The target is an AB hydrolase-1 domain-containing protein, a member of the α/β-hydrolase fold family. Its binding site is built largely from loops, with contributions from helices and strands, and it presents a mixture of nonpolar, polar and charged groups.

Target sequence: MTRTSEVHGSTGTHIILVPGFWLGAWAWAAVESGLTRQGHRVTAVTLPGLDSTVSDRAGVRLDDHIAAITEAVANTPSSERVVVVAHSGAGPVAYAASDRVPDRLARIVYVDSGPLQSGTALRDDLDPADVEIPLPSWSELEAEGSSLDGLDDDMLETFRDRAVPMPAGPARDTVELADSRRLDVPTTVICTSFPSEVIQQMAAAGHPMAAELAQIAKVDYVDLPTGHWPMWSRPADLATAIDAAARD

The binder is a helical minibinder of 66 residues.

Starting sequence: MSPEERRRREARELIELIIFARFIFGMGVKGAFTAEDVRELIEELHRRYTDEEIESALQEMYDEFR

Structure prediction before any mutation:
Amino acid sequence: MTRTSEVHGSTGTHIILVPGFWLGAWAWAAVESGLTRQGHRVTAVTLPGLDSTVSDRAGVRLDDHIAAITEAVANTPSSERVVVVAHSGAGPVAYAASDRVPDRLARIVYVDSGPLQSGTALRDDLDPADVEIPLPSWSELEAEGSSLDGLDDDMLETFRDRAVPMPAGPARDTVELADSRRLDVPTTVICTSFPSEVIQQMAAAGHPMAAELAQIAKVDYVDLPTGHWPMWSRPADLATAIDAAARD
Amino acid sequence: MSPEERRRREARELIELIIFARFIFGMGVKGAFTAEDVRELIEELHRRYTDEEIESALQEMYDEFR
């Protein structure tokens, strides 16, 4: 089967943008606009439970989040290449989606993110009764390693005003991977809040949290220095990097 | 390797672990490293190495990152 197109971005590539915790499709607006101007068909996703502050989050599971991605993939005509772009906490979810539909993905692009191995949960420290994870204070986020570099006061205000609590279920559920063909999906890792050398060194050292990345057949690394939310701090450069990855 | 070179390499290795832990934590993966774990690693870095050693290792690493 030929997945190569003579004309990238104008006739044959669908880019699916997946936001991390607390965010929806709205977070990708500037990047979506840039990619659309480059000729891509672009879909920014809002995962279940993240479309409003009043959404019912108690029953939302990781499977619902994975299914939202695989449905967006399935709604793409088979003649088009599909590229999934996942930011932060969406990385492991997109990876789990690739385990279900490995033949349909031309590439996964992680934005300050990466895959996790089977049997891992994003949050194994949650109280079983927790139904959601609220957006922490800015000082708490930075203390935890989420750099706010490049975000001005207006953007931080928008982030706080529009953020939605993350459903606890998708974070608590373990990732289950069954199809090793996921390892053959070409992968790009765009590192923004840290040098890509760091994750490469951890993978080479055999660190468990880099174990899946170490097994993926073809991984390209891109450095785009800024904070943890490049879709806001460097949106034009991020769109350029995603466009380049999609055409590869 | 000189003792000075060994200390800088060791400081850089600890810095890389801290950055990796913060990256994992920043992705929302809290079970592998807790906020307390990250804080303790940062405190250990400052206990074991001088500000000059830490700054030198950081500068070398981020010069490569640009």
């Amino acid at each position: 089967m030929t997945r190569t197109s003579e004309v990238h971005g104008s006739t044959g590539t669908h880019i699916i943008l997946v936001p991390g915790f607390w965010l929806g499709a709205w977070a990708w607006a500037a990047v979506e606009s840039g990619l659309t101007r480059q000729g891509h068909r672009v879909t920014a996703v809002t995962l279940p439970g993240l479309d409003s502050t009043v959404s019912d989050r108690a029953g939302v599971r990781l499977d619902d989040h994975i299914a939202a991605i695989t449905e967006a993939v399935a709604n793409t005509p088979s003649s088009e290449r599909v590229v999934v772009v996942a930011h932060s906490g969406a990385g492991p979810v997109a990876y789990a989606a690739s385990d279900r539909v490995p033949d349909r993905l031309a590439r996964i692009v992680y934005v300050d993110s990466g895959p996790l191995q089977s049997g891992t949960a994003l949050r194994d420290d949650l109280d079983p009764a927790d139904v959601e994870i609220p957006l922490p204070s800015w000082s708490e986020l930075e203390a935890e390693g989420s750099s706010l570099d490049g975000l001005d006061d207006d953007m931080l205000e928008t982030f706080r005003d529009r953020a939605v609590p993350m459903p606890a279920g998708p974070a608590r559920d373990t990732v289950e991977l069954a199809d090793s063909r996921r390892l053959d999906v070409p992968t790009t890792v765009i590192c923004t809040s840290f040098p890509s050398e760091v994750i490469q060194q951890m993978a080479a050292a055999g660190h468990p949290m880099a174990a899946e990345l170490a097994q993926i057949a073809k991984v390209d690394y891109v450095d785009l220095p800024t904070g943890h939310w490049p879709m806001w701090s460097r949106p034009a450069d991020l769109a350029t990097a995603i466009d380049a990855a999609a055409r590869d | 390797m000189s003792p000075e070179e060994r200390r800088r390499r060791e400081a850089r290795e600890l810095i890389e672990l801290i950055i990796f832990a913060r990256f994992i934590f920043g992705m929302g993966v809290k079970g592998a490293f807790t906020a307390e774990d990250v804080r303790e690693l940062i405190e250990e870095l400052h206990r074991r190495y001088t500000d000059e050693e830490i700054e030198s290792a950081l500068q070398e690493m981020y010069d490569e990152f640009r």

Each round compares a variant with the current lead, the best design up to that point. All structures and changes in binding are computed predictions, and none has been checked by experiment. Residues belong to the binder unless they are identified as the target's.

## Round 1: Phe20Met

Phe20, in the binder's first helix, lies against target Met202, His207 and Met209. The binder with Phe20Met is predicted to be a weaker hit than the starting design, which remains the current lead.

The variant cannot be placed reliably on the target, so its contacts are unknown. Methionine is also nonpolar, but its flexible chain may be a poor substitute for a broad, rigid ring.

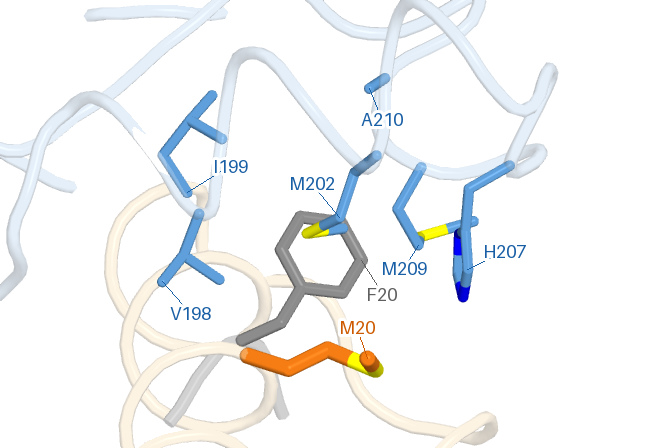
Phe20Met, with the old side chain in gray, the new one in orange, and target residues including Met202, His207 and Met209 in blue. Each close-up shows one of several predicted models, with close polar atoms joined by dashes; the text counts only contacts that most of the models share.

## Round 2: Phe23Ile

One helical turn along, Phe23 rests on target Asp112, Ser113 and Phe194. Under Phe23Ile, predicted binding is worse, and phenylalanine stays.

Again the bound arrangement is uncertain. A plausible reason for the loss is that the shorter, branched isoleucine cannot span the target loops that the ring reaches.

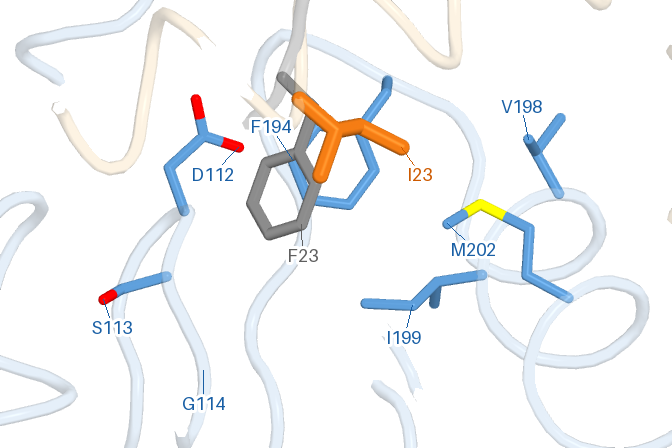
Phe23Ile beside target Asp112, Ser113 and Phe194.

## Round 3: Glu16Ile

Glu16, also in the first helix, touches target Val198 and holds its negative charge close to that of target Glu197. If Glu16Ile is made, binding is likely to be far better, and this variant becomes the current lead.

Ile16 fits against target Glu197, Val198 and Gln201. The replacement probably helps both by removing a repulsion and by offering a nonpolar surface to the valine. Among the changes elsewhere, Phe20 now reaches target Val198, and Gly26 forms a hydrogen bond between its backbone and that of target Glu144.

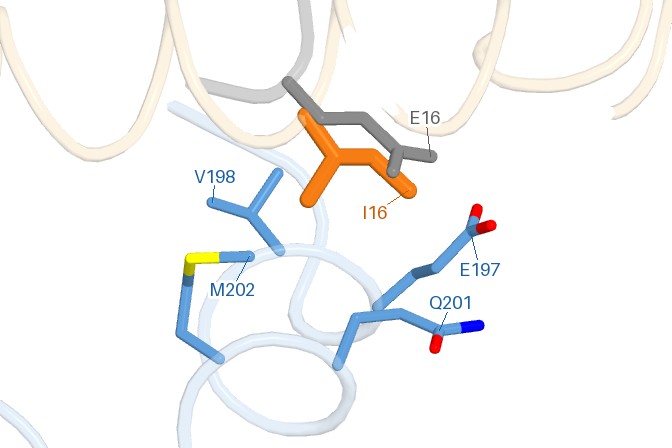
Glu16Ile with target Glu197, Val198, Gln201 and Met202.

## Round 4: Ile16Val/Tyr49Phe/Ala57Val/Glu64Lys

Ile16 contacts target Glu197, Val198 and Gln201, while Glu64, in the third helix, is another acid near target Glu197. Tyr49 in a loop and Ala57 in the third helix make no lasting contact. The affinity of the Ile16Val/Tyr49Phe/Ala57Val/Glu64Lys variant is estimated to be higher than that of the current lead, and all four replacements are carried forward.

Val16 meets target Val198, Gln201 and Met202, Lys64 only grazes target Glu197 and Asp223, and the other two positions stay out of the interface. Relief of charge repulsion is a reasonable explanation, but no single replacement can be given the credit.

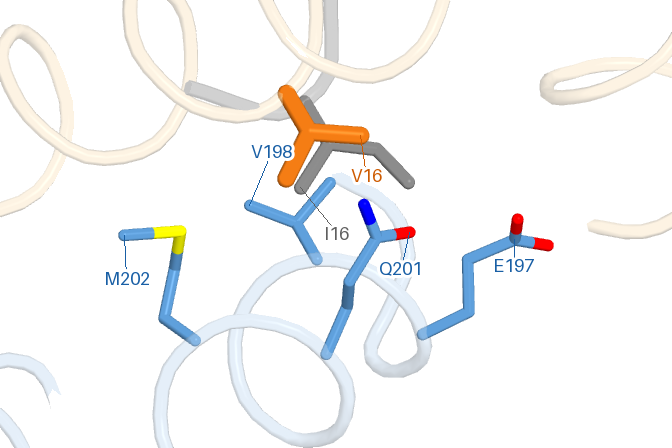
Ile16Val with target Glu197, Val198, Gln201 and Met202.

## Round 5: Ile19Thr/Met61Glu/Tyr62Gln/Arg66Met

Ile19, in the first helix, covers target Phe194 and Val198. In the third helix, Tyr62 leans on target Pro195, and Met61 brushes target Pro195, Glu197 and Val198. The terminal Arg66 skims target Asp223 and Pro225. Next to the current lead, the Ile19Thr/Met61Glu/Tyr62Gln/Arg66Met variant is predicted to bind worse, and it is set aside.

Thr19 keeps the same neighbours, but Gln62 and Met66 have no stable partners. Glu61 brings a negative charge near target Glu197, which loses its salt bridge to binder Arg12. Renewed repulsion and reduced nonpolar contact may both contribute.

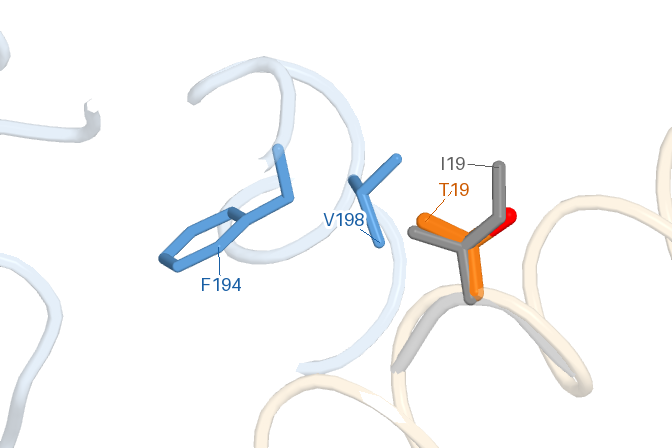
Ile19Thr against target Phe194 and Val198.

## Round 6: Met61Tyr

Met61, with its light hold on target Pro195, Glu197 and Val198, now changes alone. The binder with Met61Tyr is a comparable hit to the current lead in the predictions, so methionine is retained.

Tyr61 lies along target Glu197 and Gln201 and hydrogen-bonds to the latter. Meanwhile Lys64 takes over from Arg12 in the salt bridge to target Glu197, and Val16 and Phe20 each give up some contact. The gains and losses may simply cancel.

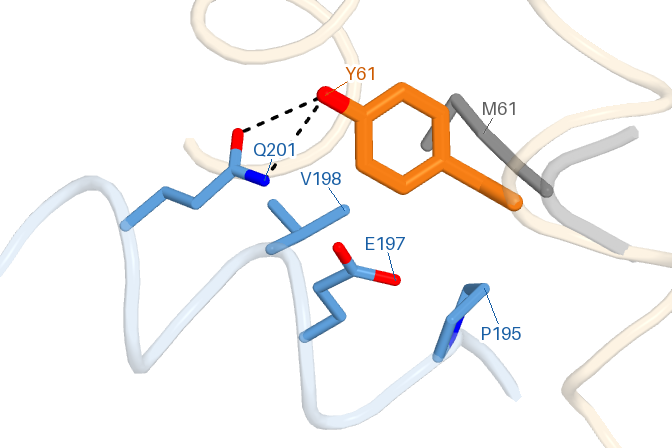
Met61Tyr near target Pro195, Glu197, Val198 and Gln201.

## Round 7: Leu17Val/Phe20Val/Tyr62Asn/Phe65Leu

Phe20 sits among target Val198, Met202, His207 and Met209, with Leu17 of the same helix at the fringe of that patch. Tyr62 meets target Pro195, and Phe65, in the binder's tail, covers target Cys191 through Pro195 as well as Asp223 and Pro225. Under Leu17Val/Phe20Val/Tyr62Asn/Phe65Leu, computed binding is far worse, and the current lead stands.

No dependable picture of the complex emerges. Stripping aromatic rings from separate patches probably removes much of the close fit, although the individual effects cannot be separated.

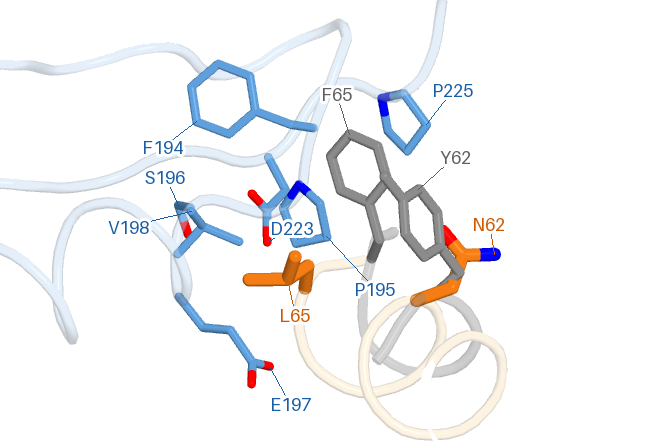
Phe65Leu and Tyr62Asn, overlaid on the earlier design's pose, near target Phe194, Pro195, Asp223 and Pro225.

## Round 8: Phe20Ile

Here the only residue replaced is Phe20, the partner of target Val198, Met202, His207 and Met209. If Phe20Ile is made, binding is expected to be far poorer, and the replacement is not kept.

Of those partners, Ile20 retains only target Met202. The binder shifts on the site, and Val16 parts from target Gln201 and Met202. Together with the methionine result, this suggests that nonpolar character is not enough and that the flat ring helps to seat the helix.

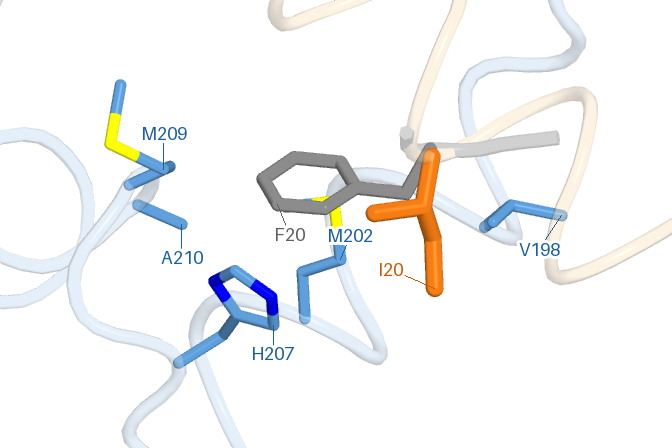
Phe20Ile among target Val198, Met202, His207, Met209 and Ala210.

## Round 9: Phe65Asp

Phe65 spreads over the target's stretch from Cys191 to Pro195 and reaches target Asp223 and Pro225. The Phe65Asp variant's affinity is estimated to be lower than that of the current lead, which keeps its place.

Asp65 finds no lasting contact, and Ile19 loses touch with target Phe194. A small carboxylate is costly to remove from water and seems ill suited to a partly nonpolar surface that already carries an acid.

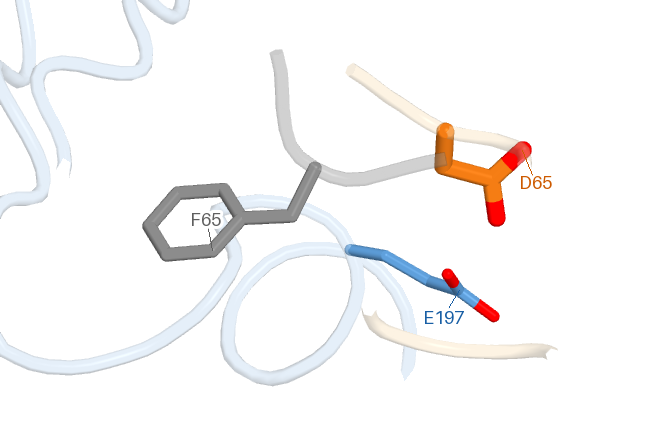
Phe65Asp, with the old binder overlaid on the new pose and target Glu197 drawn.

## Round 10: Phe20Leu/Ile24Trp/Gly26Thr/Gly31Tyr

Phe20 occupies its usual patch and shares target Met209 with Ile24. Near the end of the first helix, the backbone of Gly26 hydrogen-bonds to target Ser88, Ser146 and His228, while Gly31 in the following loop just reaches target Asp124. Next to the current lead, the Phe20Leu/Ile24Trp/Gly26Thr/Gly31Tyr variant is modelled as binding far worse, and it is dropped.

Leu20 loses target Val198, but the larger residues add contacts. Trp24 reaches target Leu116, and Thr26 and Tyr31 hydrogen-bond to the backbones of target Gly145 and Gly119, respectively. These contacts do not explain so large a loss. The missing ring or strain from replacing the glycines could be involved.

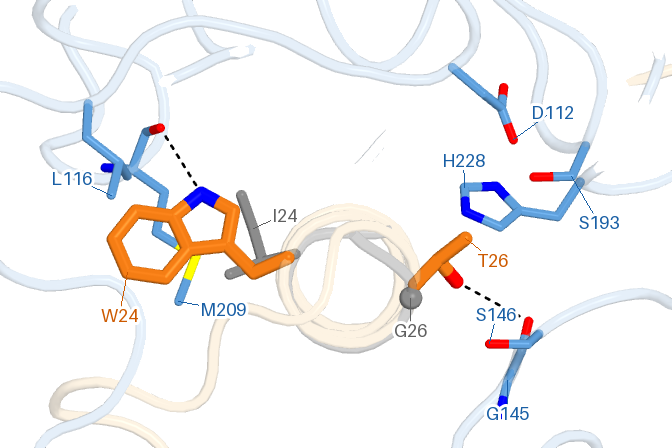
Gly26Thr and Ile24Trp with target Leu116, Gly145, Ser146, Met209 and His228.

## Round 11: Phe25Arg

Phe25, late in the first helix, sets its ring against target Glu144. The binder with Phe25Arg is predicted to be a stronger hit than the current lead and takes its place.

Arg25 still lies along target Glu144 and now forms a salt bridge with it. Arginine probably suits this spot because its long stem preserves the contact while its tip complements the charge. Gly26 also regains its backbone bond to target Glu144 while losing that to target Ser88, and Phe20 reaches target Ala210.

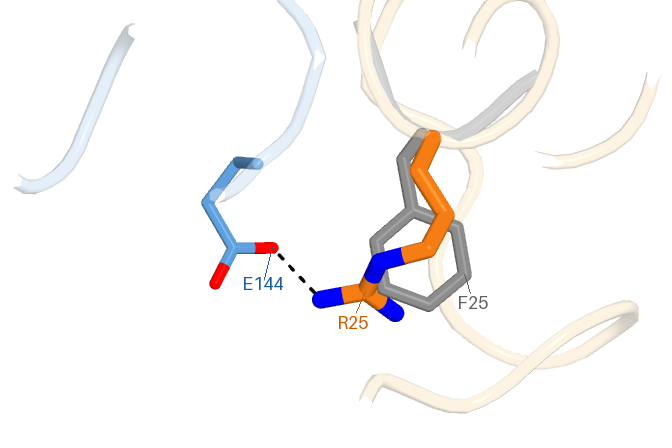
Phe25Arg beside target Glu144.

## Round 12: Phe65Trp

Phe65 still covers target Cys191 through Pro195, Asp223 and Pro225. Under Phe65Trp, predicted binding is essentially unaffected, and phenylalanine is kept.

Trp65 occupies nearly the same surface, losing target Cys191 and adding a hydrogen bond to target Asp223. Given the result with aspartate, a broad aromatic face seems to matter more than which ring supplies it.

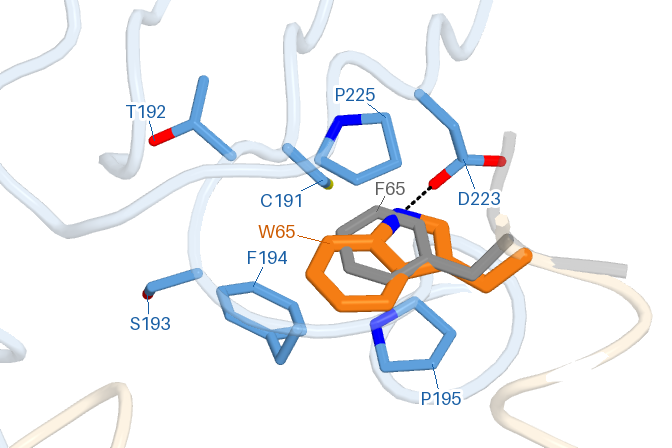
Phe65Trp over target Cys191 through Pro195, Asp223 and Pro225.

## Round 13: Met27Thr

At the end of the first helix, Met27 touches target Ser88, Pro92 and Ser113, and its backbone hydrogen-bonds to that of target Gly89. If Met27Thr is made, binding is likely to be comparable, so the current lead is unchanged.

Thr27 keeps the backbone bond and the contact with target Ser88. The extra reach of methionine apparently adds little.

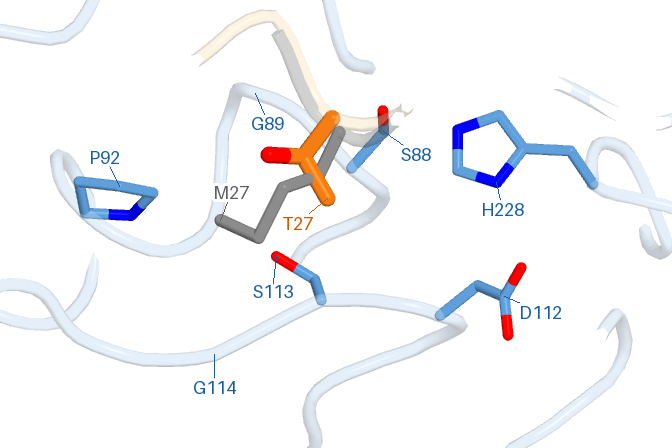
Met27Thr near target Ser88, Gly89, Pro92 and Ser113.

## Round 14: Arg22Lys

From the first helix, Arg22 donates hydrogen bonds to the backbones of target Glu142 and Ala143 and rests on target Gly145. The Arg22Lys variant's affinity is estimated to be close to that of the current lead, and arginine stays.

Lys22 makes only glancing contact with target Glu144 and Gly145. The lost hydrogen bonds may be worth little in competition with water, or a positive charge near this acidic stretch may be sufficient.

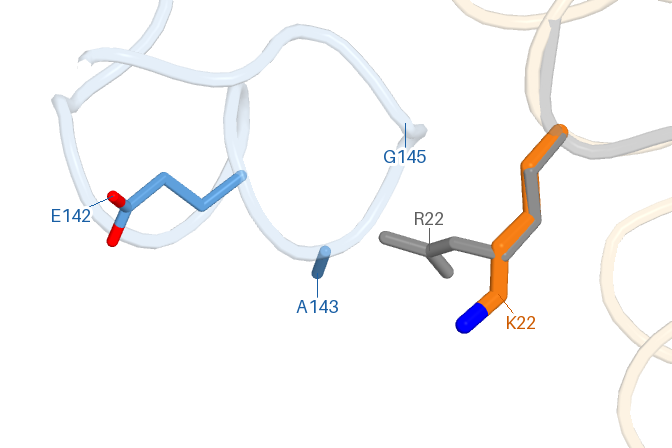
Arg22Lys with target Glu142, Ala143 and Gly145.

## Round 15: Arg25Tyr/Gly26Thr/Lys30Ala/Met61Asn

Arg25 and the loop residue Lys30 both form salt bridges with target Glu144, and Lys30 also engages target Leu122 and Arg123. Gly26 bonds through its backbone to target Glu144, Ser146 and His228, while Met61 lies loosely near target Glu197. Next to the current lead, the Arg25Tyr/Gly26Thr/Lys30Ala/Met61Asn variant is predicted to bind far worse, and none of its replacements is kept.

Tyr25 still touches target Glu144, Ala30 keeps target Leu122 and Arg123, and Asn61 remains marginal. Thr26 presses against target Ser146 and His228 without the glycine's backbone bonds. Both salt bridges are gone, as are the hydrogen bonds from Arg22 to the target backbone. The loss of this polar network is a likely cause, though no one replacement can be blamed.

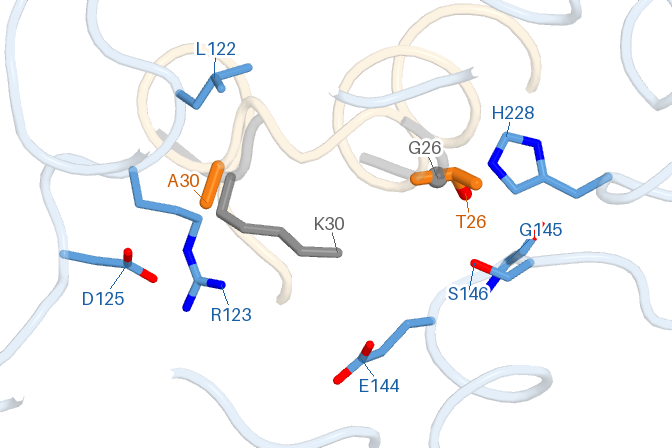
Gly26Thr and Lys30Ala with target Leu122, Arg123, Glu144, Ser146 and His228.

## Round 16: Phe33Trp

Phe33, in the loop after the first helix, leans on target His207. The binder with Phe33Trp is computed to be a comparable hit to the current lead, and the replacement is not adopted.

Trp33 reaches target Met209 as well as His207, but Phe20 loses its contact with that histidine. The larger ring may merely redistribute contact within the patch.

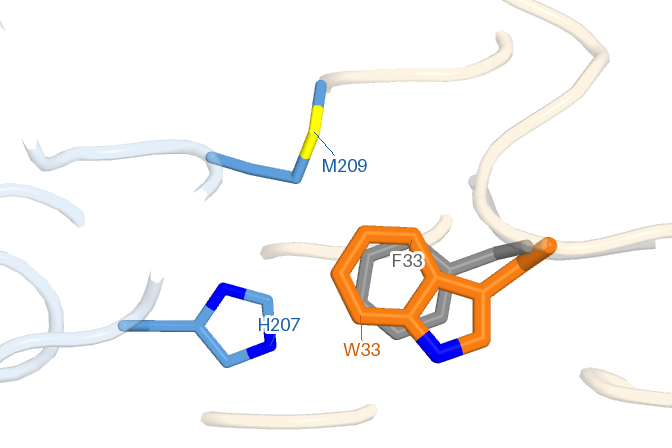
Phe33Trp beside target His207 and Met209.

## The design and its site

The best design overall is the one from round 11, which is predicted to bind far better than the start and has a confidently modelled interface. Relative to the starting sequence, it carries Glu16Val/Phe25Arg/Tyr49Phe/Ala57Val/Glu64Lys.

Final sequence: MSPEERRRREARELIVLIIFARFIRGMGVKGAFTAEDVRELIEELHRRFTDEEIESVLQEMYDKFR

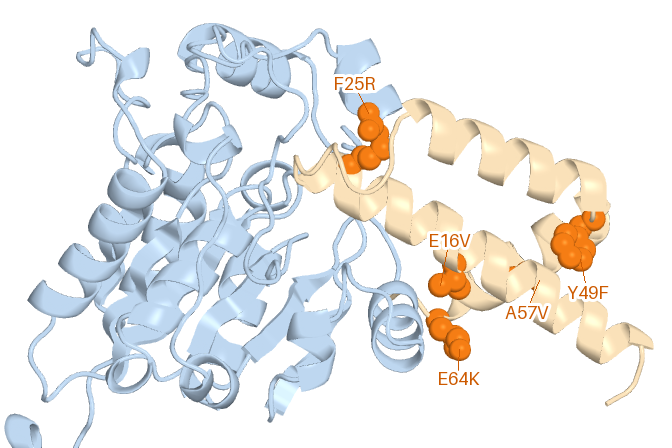
The whole final complex, with the target in pale blue, the binder in pale orange, and side chains that differ from the start as orange spheres.

The predictions favor an interface carried by aromatic rings at binder positions 20, 23 and 65. Phe20 fits the surface around target Met202, His207 and Met209, and Phe23 reaches from target Asp112 and Ser113 to Phe194. Either phenylalanine or tryptophan serves at position 65, over target Pro195 and its neighbours.

They also favor side chains suited to the site's acids: a branched nonpolar residue at position 16, beside target Glu197 and Val198, and arginine at position 25, facing target Glu144. Keeping Ile19, Gly26, Lys30 and Tyr62 is prudent, although these change only in combination with other residues. Positions 22, 27, 33 and 61 each accept an alternative with little predicted effect.

What the predictions disfavor is an acidic side chain near target Glu197 or at position 65, an aliphatic substitute for the rings at positions 20 and 23, and combined replacements that dismantle the salt bridges and backbone hydrogen bonds around target Glu144.